# An antibody Fv against the RRM domain of *Caenorhabditis briggsae* CPEB2

One aspartate gives this site its character: it closes a helix, just before an arginine and a tyrosine lead into a strand. The target is the RRM domain of cytoplasmic polyadenylation element-binding protein 2 from *C. briggsae*, and RRM domains are best known for binding RNA.

Target sequence: MVAFIGGVPRPLKAVELAHFFEQTYGNVVCVGIDIDNKFKYPRGSGRVAFSNYHAYVQAITDRYIVLDHEDIHKRVEIKPYFF

That aspartate is D62. Around it lie the helix residues V57, Q58, I60 and T61, and the strand residues Y64, V66, D68, H73 and R75. The site therefore mixes negative charge, positive charge and small greasy patches.

The binder is an antibody Fv. H: marks its heavy chain and L: its light chain, and residues are numbered sequentially along each chain; residues without a prefix belong to the target.

Starting design: VH: EVQLVQSGAEVKKPGESLNISCKASGYTDEYLRLAWVRQLPGKGLEWMGIIYFLVSVARYSPSFQGQVTISADKSISTAYLQWRSLKASDSAVYYCARVNNEDHSLDLWGRGTLVTVSS VL: QSVLTQPPSVSGAPGQRVTISCAGSSSNLGRGGEVYWYQQLPGTAPKLLIYGNNKRPSGVPDRFSGSKSGTSASLAITGLQAEDEADYYCQSHDRRLPNAIVFGTGTKVTVL

This is the structural model for those sequences.
Amino acid sequence: MVAFIGGVPRPLKAVELAHFFEQTYGNVVCVGIDIDNKFKYPRGSGRVAFSNYHAYVQAITDRYIVLDHEDIHKRVEIKPYFF
Amino acid sequence: EVQLVQSGAEVKKPGESLNISCKASGYTDEYLRLAWVRQLPGKGLEWMGIIYFLVSVARYSPSFQGQVTISADKSISTAYLQWRSLKASDSAVYYCARVNNEDHSLDLWGRGTLVTVSS
Amino acid sequence: QSVLTQPPSVSGAPGQRVTISCAGSSSNLGRGGEVYWYQQLPGTAPKLLIYGNNKRPSGVPDRFSGSKSGTSASLAITGLQAEDEADYYCQSHDRRLPNAIVFGTGTKVTVL
């Protein structure tokens, strides 16, 4: 039950991404911010794994939300992650 | 053309149960979300909750948590608003409205169901 | 307990401009939050007038316009007509509660 998050703000850390989605939808068991392998900087996307199917479905159904953390407020897109 | 068709007006006594419905006629999107909105006589709009059809999960306004049950039958594209025991203060018009999947507006509304609860 | 505050009523003569304010907070209208506006004609269901702060759905006349700045929003009606006499509600989402819907207190527009 993994969601792809597009438009992740560059200053945002993985723990902050996890906390935001956990507060909004439900328990998050794994999170990652996508990194350029060569230069080791964020690409602007990430992944969030939910432990609860209902939280996952609500997130991907909402599709667009405003990520609001400290000075960061940016619209992000939530899509199903396909392996 | 998509329409939200709500069940007819209800006249009830305090303590009775009630189930009112909202059918999304002509709709096939599996990501359907419907909001229930109360309007007390002469008052404004109050959000009660939202139902996610795909998983039949409702999220409630804190003011309505435990006061009503919101559910859906996705096989017939129908949402329900249910009371176990009506109070006179439940007399109102109840609207259902579609939450637009892209912009989150309430872009389509039912005509409302008038519920009158009196002795 | 989030609420959007609107004046209870506004009035104007035919052809004039009226504005309706909508005051919120950082958790709903602030920080990139969006405002929506609904018109409710007497005895009818609400109808979407404005979404995304300032966008009109097809069929809504351009004399209706919306704006948002900080934690406040405004709906303007220019060229006021008798059929504009209705109740108007702003709406946003409260991000402190899992995207909870929040309505304004409502404004009655009277055409003199």

Every structure and every verdict on binding below is computed, and no experiment stands behind any of them. The starting design has no reliable predicted pose, so its contacts cannot be described. Each design is compared with the baseline, the best design so far.

## 1. H:Y31→W, H:R33→Y and L:S26→D

The binder with H:Y31→W, H:R33→Y and L:S26→D should bind the target less avidly than the baseline, according to the prediction. The first two changes sit in CDR-H1, the third in CDR-L1. One aromatic residue replaces another, an arginine gives up its positive charge, and a small serine becomes acidic. Neither the old nor the new complex has a dependable pose, so contacts cannot explain the result. The starting design stays the baseline.

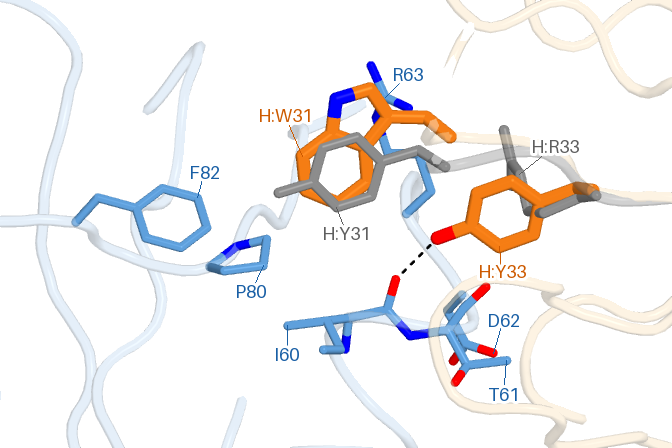
Close-up of H:R33→Y and H:Y31→W, with the old binder laid onto the new pose, near target residues T61, D62 and R63; old side chains are gray, new ones orange and target residues blue. Throughout, dashed lines are the polar contacts of just the one model drawn; some don't hold up in repeat predictions, and the text doesn't count them.

## 2. H:Y31→F, H:Y52→M and L:R95→E

Introduced into the baseline, H:Y31→F, H:Y52→M and L:R95→E are predicted to produce a loss in binding to the target. Phenylalanine removes a hydroxyl in CDR-H1, methionine replaces an aromatic ring in CDR-H2, and glutamate reverses a charge in CDR-L3. Again there is no trustworthy pose on either side of the comparison, so the cause stays open. The baseline is unchanged.

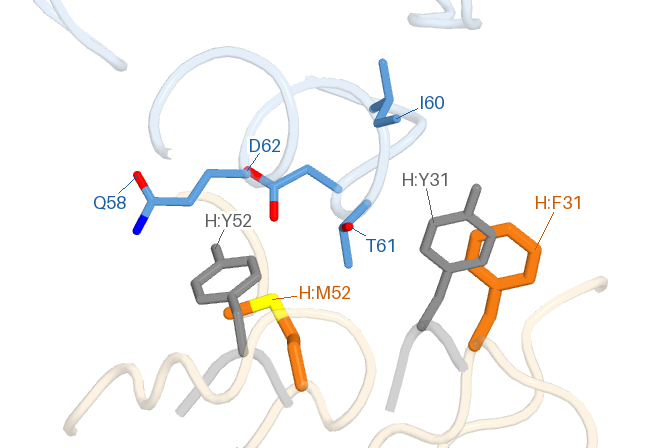
Close-up of H:Y52→M and H:Y31→F, with target residues Q58, I60, T61 and D62.

## 3. H:V57→D

The single change H:V57→D, in CDR-H2, is predicted to be favorable for binding. The old valine's contacts are unknown, but the new complex has a readable pose. In it, H:D57 hydrogen-bonds to H54 and Q58 and packs against H54. A likely reason is polarity: aspartate can hydrogen-bond to these two polar side chains, and valine's side chain cannot. This design becomes the baseline.

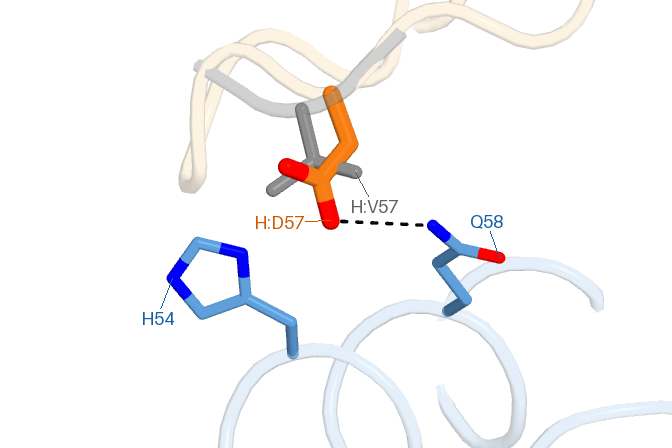
Close-up of H:V57→D, with target residues H54 and Q58.

## 4. H:N101→G, L:R31→Y and L:G33→N

The binder with H:N101→G, L:R31→Y and L:G33→N should, by prediction, bind the target more avidly than the baseline. In CDR-L1, L:R31 makes a salt bridge with D68, hydrogen-bonds to the backbone of E70 and packs on H73. L:Y31 gives up the salt bridge but hydrogen-bonds to D68 and packs on V66, D68 and H73. Close by, L:N33 makes only slight contact with V66, where glycine has no steady contact. In CDR-H3, H:G101 stays lightly placed near T61, D62 and R63, losing its touch on Y64.

Elsewhere, H:H104 now packs on Y64 but loses its hydrogen bond to that residue's backbone. The backbone hydrogen bond from H:E102 to R75 and the packing of L:R95 on V66 also go. Tyrosine's mix of ring and hydroxyl may suit this patch, though the three changes cannot be separated. The design is the new baseline.

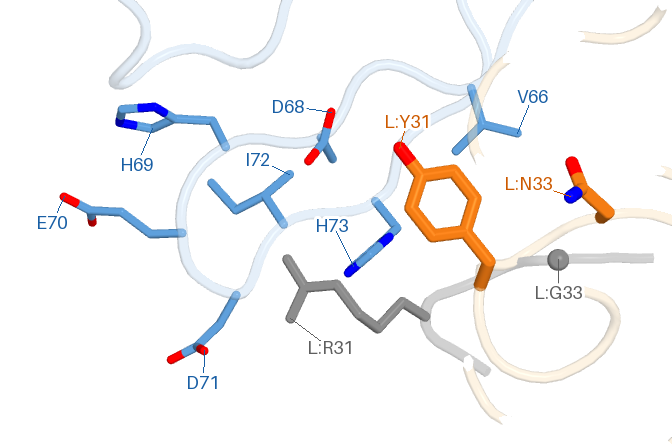
Close-up of L:R31→Y and L:G33→N, with target residues including V66, D68, E70 and H73.

## 5. H:Y52→H

Introduced into the baseline, H:Y52→H is predicted to produce a large loss in binding to the target. H:Y52, in CDR-H2, packs on Q58, T61 and D62 and hydrogen-bonds to D62. With histidine the prediction no longer settles on a reliable pose. Because this change is made alone, the loss belongs to it. Histidine's smaller ring probably cannot replace both the packing and the hydroxyl. The baseline stands.

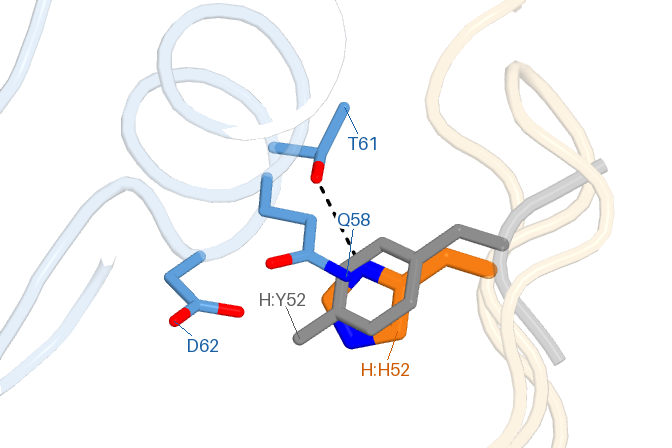
Close-up of H:Y52→H, with target residues Q58, T61 and D62.

## 6. H:Y31→Q, H:R33→Y and H:H104→I

Together, H:Y31→Q, H:R33→Y and H:H104→I are predicted to be strongly unfavorable for binding. In the baseline, H:Y31 packs on I60 and T61. H:R33 packs on T61, hydrogen-bonds to its backbone and forms a salt bridge with D62. H:H104 packs on Y64 and hydrogen-bonds to the backbone of D62. The altered complex has no dependable pose. Losing the positive charge opposite D62 may contribute, but the three changes come as a set. The baseline is kept.

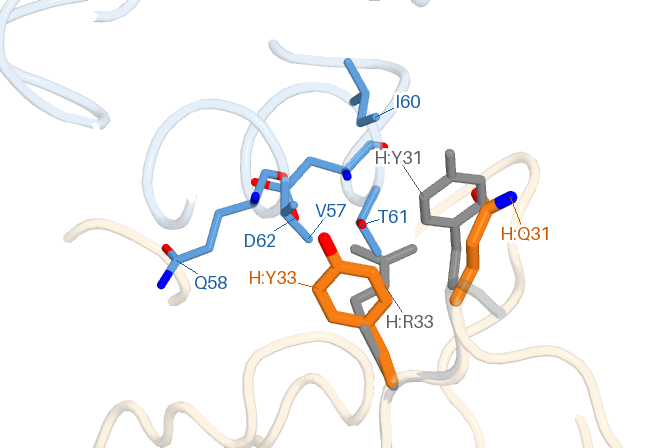
Close-up of H:R33→Y and H:Y31→Q, with the variant laid onto the earlier design's pose, near target residues V57, Q58, I60, T61 and D62.

## 7. L:E34→Y and L:R96→G

The binder with L:E34→Y and L:R96→G should bind the target more avidly than the baseline, the prediction says. In CDR-L1, L:E34 forms a salt bridge with R75, and L:Y34 packs on that same arginine instead. In CDR-L3, L:R96 packs on F20 and forms a salt bridge with D68, whereas L:G96 makes a backbone-to-backbone hydrogen bond with V66. Glycine's small size may allow that close pairing. Two salt bridges are given up without a predicted penalty overall, but the gain cannot be divided between the changes. This design becomes the baseline.

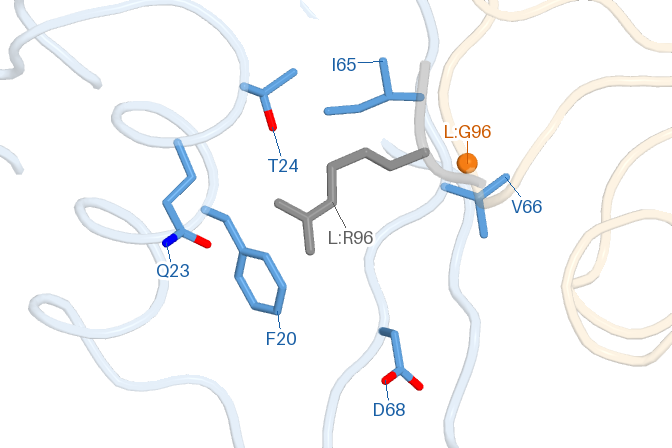
Close-up of L:R96→G, with target residues including F20, I65, V66 and D68.

## 8. H:R33→A, H:Y52→F and L:Y31→P

Introduced into the baseline, H:R33→A, H:Y52→F and L:Y31→P are predicted to produce a large loss in binding to the target. Alanine removes the arginine that pairs with D62 and holds T61. Phenylalanine keeps the ring at H:52 but not the hydroxyl, and so cannot make the hydrogen bond to D62. Proline replaces the tyrosine that packs on V66, D68 and H73. No reliable pose remains, and the shared loss of polar and aromatic groups is the plausible reason. The baseline does not move.

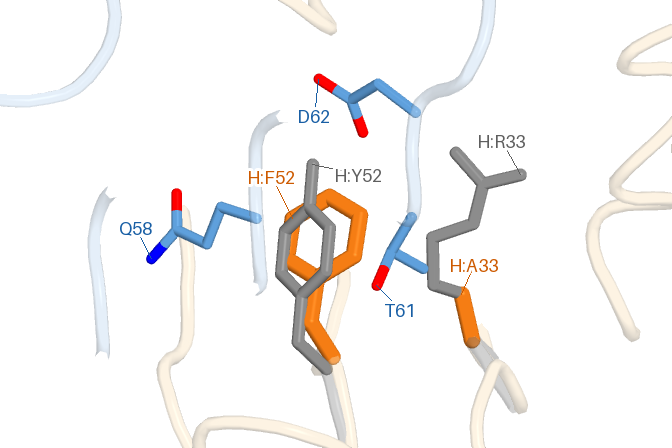
Close-up of H:Y52→F and H:R33→A, with the variant laid onto the earlier design's pose, near target residues Q58, T61 and D62.

## 9. H:F53→L and L:R95→K

The pair H:F53→L and L:R95→K is predicted to be strongly unfavorable for binding. Both look mild: one greasy residue replaces another in CDR-H2, and one positive charge replaces another in CDR-L3. Neither original side chain has a steady contact with the target, and the new complex has no trustworthy pose. The contacts do not explain this result. The baseline stays.

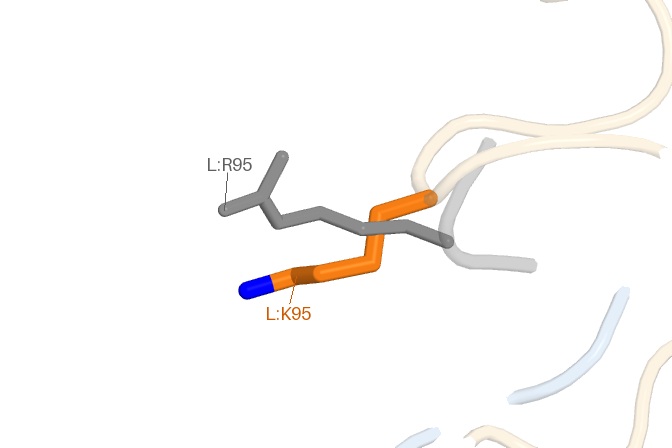
Close-up of L:R95→K, with the variant laid onto the earlier design's pose and no target residue close enough to be drawn.

## 10. H:Y52→F, L:G30→T and L:Y31→F

The binder with H:Y52→F, L:G30→T and L:Y31→F should bind the target far less avidly than the baseline, as modelled. Both phenylalanines keep a ring and drop a hydroxyl. At H:52 that hydroxyl matters to the hydrogen bond with D62; L:Y31 is listed only as packing on V66, D68 and H73. L:G30 makes just slight contact with H73. The pose is again unreliable. Loss of polarity beside D62 is a reasonable suspect, but not an isolated one. The baseline holds.

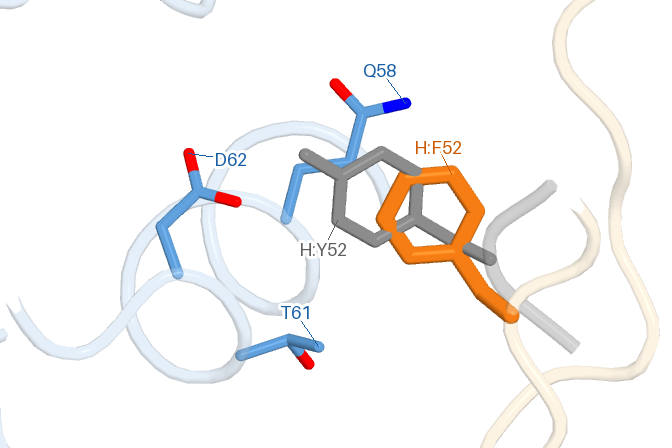
Close-up of H:Y52→F, with target residues Q58, T61 and D62.

## 11. H:R33→K and L:P98→A

Introduced into the baseline, H:R33→K and L:P98→A are predicted to produce a loss in binding to the target. H:K33 still packs on T61 and keeps the salt bridge with D62, but the hydrogen bond to the T61 backbone is gone. L:A98 has no steady contact, where L:P98 packs on D62 and I65. Alanine's smaller surface may be part of the cause. The whole pose also shifts, so this comparison needs caution. The baseline remains.

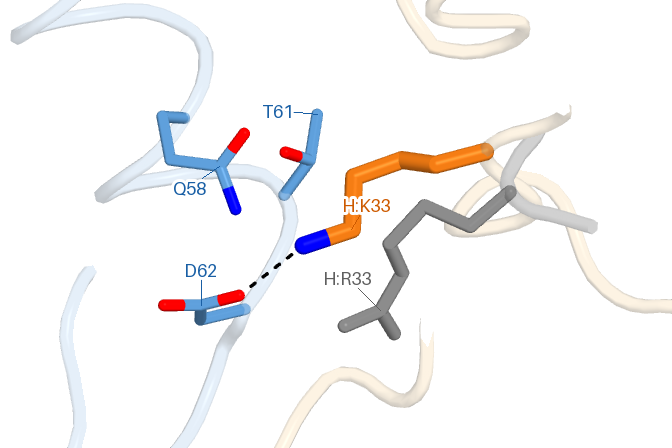
Close-up of H:R33→K, with target residues Q58, T61 and D62.

## 12. L:N33→M

The lone change L:N33→M, in CDR-L1, is predicted to be strongly unfavorable for binding. Locally it looks helpful: asparagine only grazes V66, while methionine packs on it, and L:R95 gains a salt bridge with D68. Yet L:G96 loses its backbone pairing with V66, and H:R33 loses its hydrogen bond to the T61 backbone. Methionine's extra bulk may disturb the neighboring contacts. The baseline is retained.

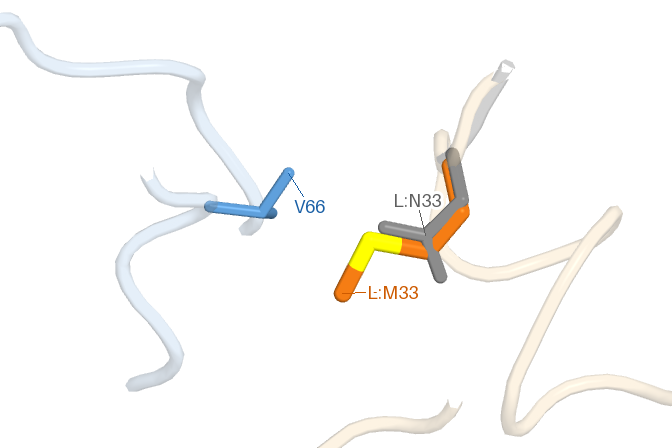
Close-up of L:N33→M, with target residue V66.

## 13. H:Y52→D, H:G101→E and L:N99→Q

The binder with H:Y52→D, H:G101→E and L:N99→Q should bind the target much less avidly than the baseline, by prediction. Aspartate replaces the tyrosine that packs on Q58, T61 and D62. Glutamate enters where glycine lightly meets D62 and R63, and glutamine lengthens a side chain that grazes D62. No dependable pose results. Repulsion between the new acids and D62 is a likely factor, though the changes are not tested apart. The baseline is unchanged.

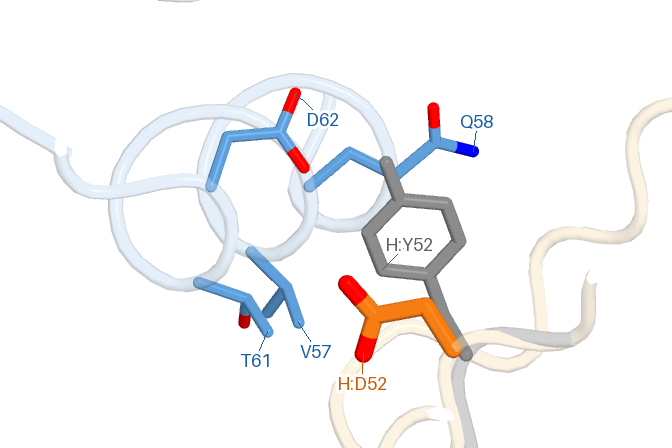
Close-up of H:Y52→D, with the variant laid onto the earlier design's pose, near target residues V57, Q58, T61 and D62.

## 14. L:R95→K, L:N99→H and L:A100→M

Introduced into the baseline, L:R95→K, L:N99→H and L:A100→M are predicted to produce a gain in binding to the target. All three lie in CDR-L3. L:N99 only grazes D62, whereas L:H99 hydrogen-bonds to it. Positions L:95 and L:100 have no steady target contact before or after. The new hydrogen bond is the visible candidate for the gain, but the other two changes may contribute. The design becomes the baseline.

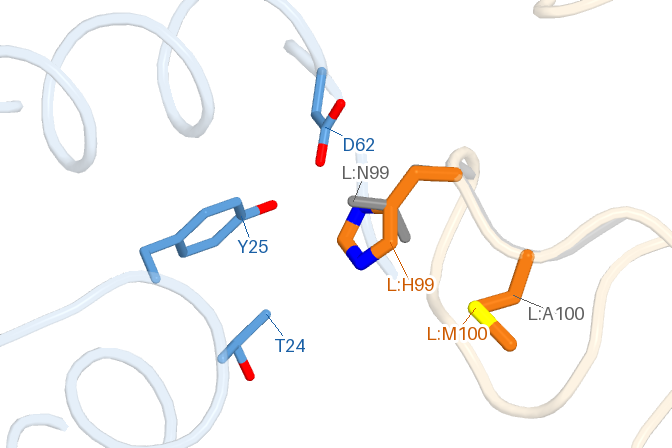
Close-up of L:N99→H and L:A100→M, with target residues T24, Y25 and D62.

## 15. H:F53→L, H:L54→A and L:I101→L

As a set, H:F53→L, H:L54→A and L:I101→L are predicted to be strongly unfavorable for binding. H:L54 packs on V57, and alanine, being smaller, only grazes it. H:Y31 moves onto V57, but L:H99 loses its hydrogen bond to D62. H:53 and L:101 show no steady contact in either design. Lost greasy surface at H:54 may matter, without accounting for everything. The baseline stays.

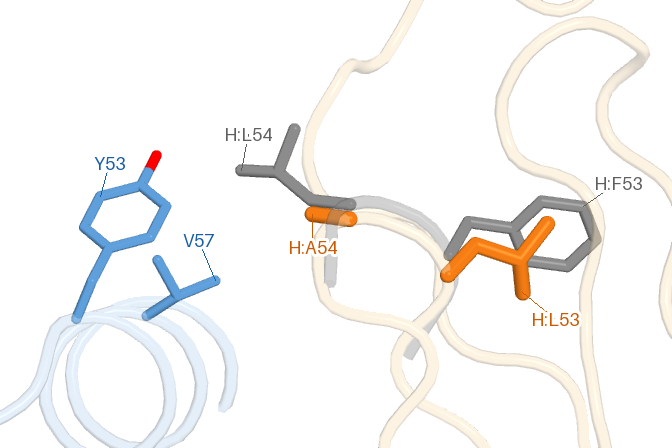
Close-up of H:L54→A and H:F53→L, with target residues Y53 and V57.

## 16. H:L54→E, L:Y31→R and L:Y34→E

The binder with H:L54→E, L:Y31→R and L:Y34→E should bind the target far less avidly than the baseline, on the computed evidence. Glutamate puts a charge where leucine packs on V57. The light-chain changes restore the starting residues, replacing tyrosines that pack on V66, D68 and H73 and on R75. The pose is no longer reliable. A charge against greasy V57 is a plausible problem, but the blame cannot be assigned. The baseline is kept.

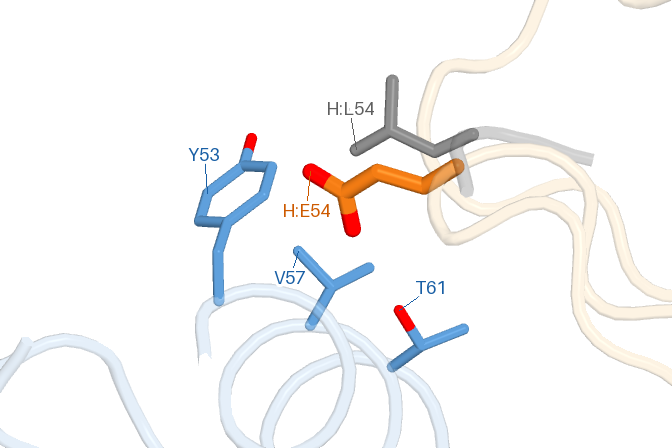
Close-up of H:L54→E, with the variant laid onto the earlier design's pose, near target residues Y53, V57 and T61.

## The final design

The best design is the one from section 14. It is predicted to bind far better than the starting design, and its modelled interface carries moderate confidence.

Final design: VH: EVQLVQSGAEVKKPGESLNISCKASGYTDEYLRLAWVRQLPGKGLEWMGIIYFLVSDARYSPSFQGQVTISADKSISTAYLQWRSLKASDSAVYYCARVNGEDHSLDLWGRGTLVTVSS VL: QSVLTQPPSVSGAPGQRVTISCAGSSSNLGYGNYVYWYQQLPGTAPKLLIYGNNKRPSGVPDRFSGSKSGTSASLAITGLQAEDEADYYCQSHDKGLPHMIVFGTGTKVTVL

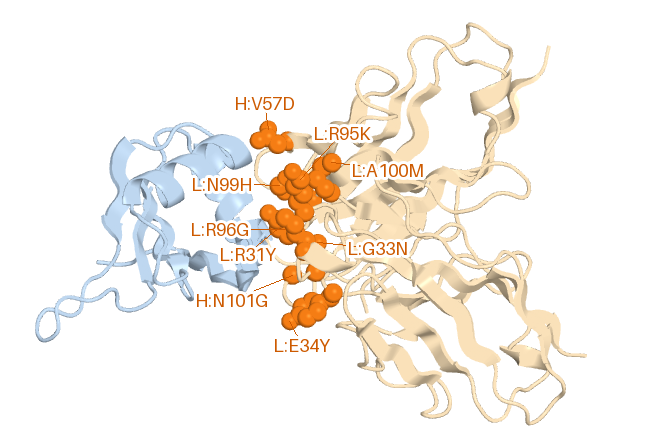
The whole final complex, with the target in pale blue, the binder in pale orange and the side chains that differ from the start as orange spheres.

## What this target wants from a binder

The predictions favor a heavy chain built around D62. H:Y52 should stay tyrosine, supplying both ring and hydroxyl: histidine alone is predicted to cost a great deal, and phenylalanine and aspartate fail in company with other changes. H:R33 suits the acidic D62 and the T61 backbone; its replacements all do worse, though never alone. New acids facing D62 look risky, yet H:D57 is favored beside H54 and Q58, so charge has to be placed locally.

Near V57, a greasy side chain such as H:L54 seems preferable to a small or charged one, with the doubt that both alternatives came in combinations. H:Y31 likewise looks best left aromatic, packing on I60 and T61.

On the light chain, the predictions favor tyrosines at L:31 and L:34, glycine at L:96 for backbone pairing with V66, and histidine at L:99 for D62, all of them adopted in groups. L:33 should not become methionine, a change that fails alone. L:P98 is probably worth keeping.

Finally, missing contacts do not make a position free. H:F53→L appears only in losing sets, for reasons the contacts do not show, while L:R95→K sits in one losing set and one winning set, so its partners matter.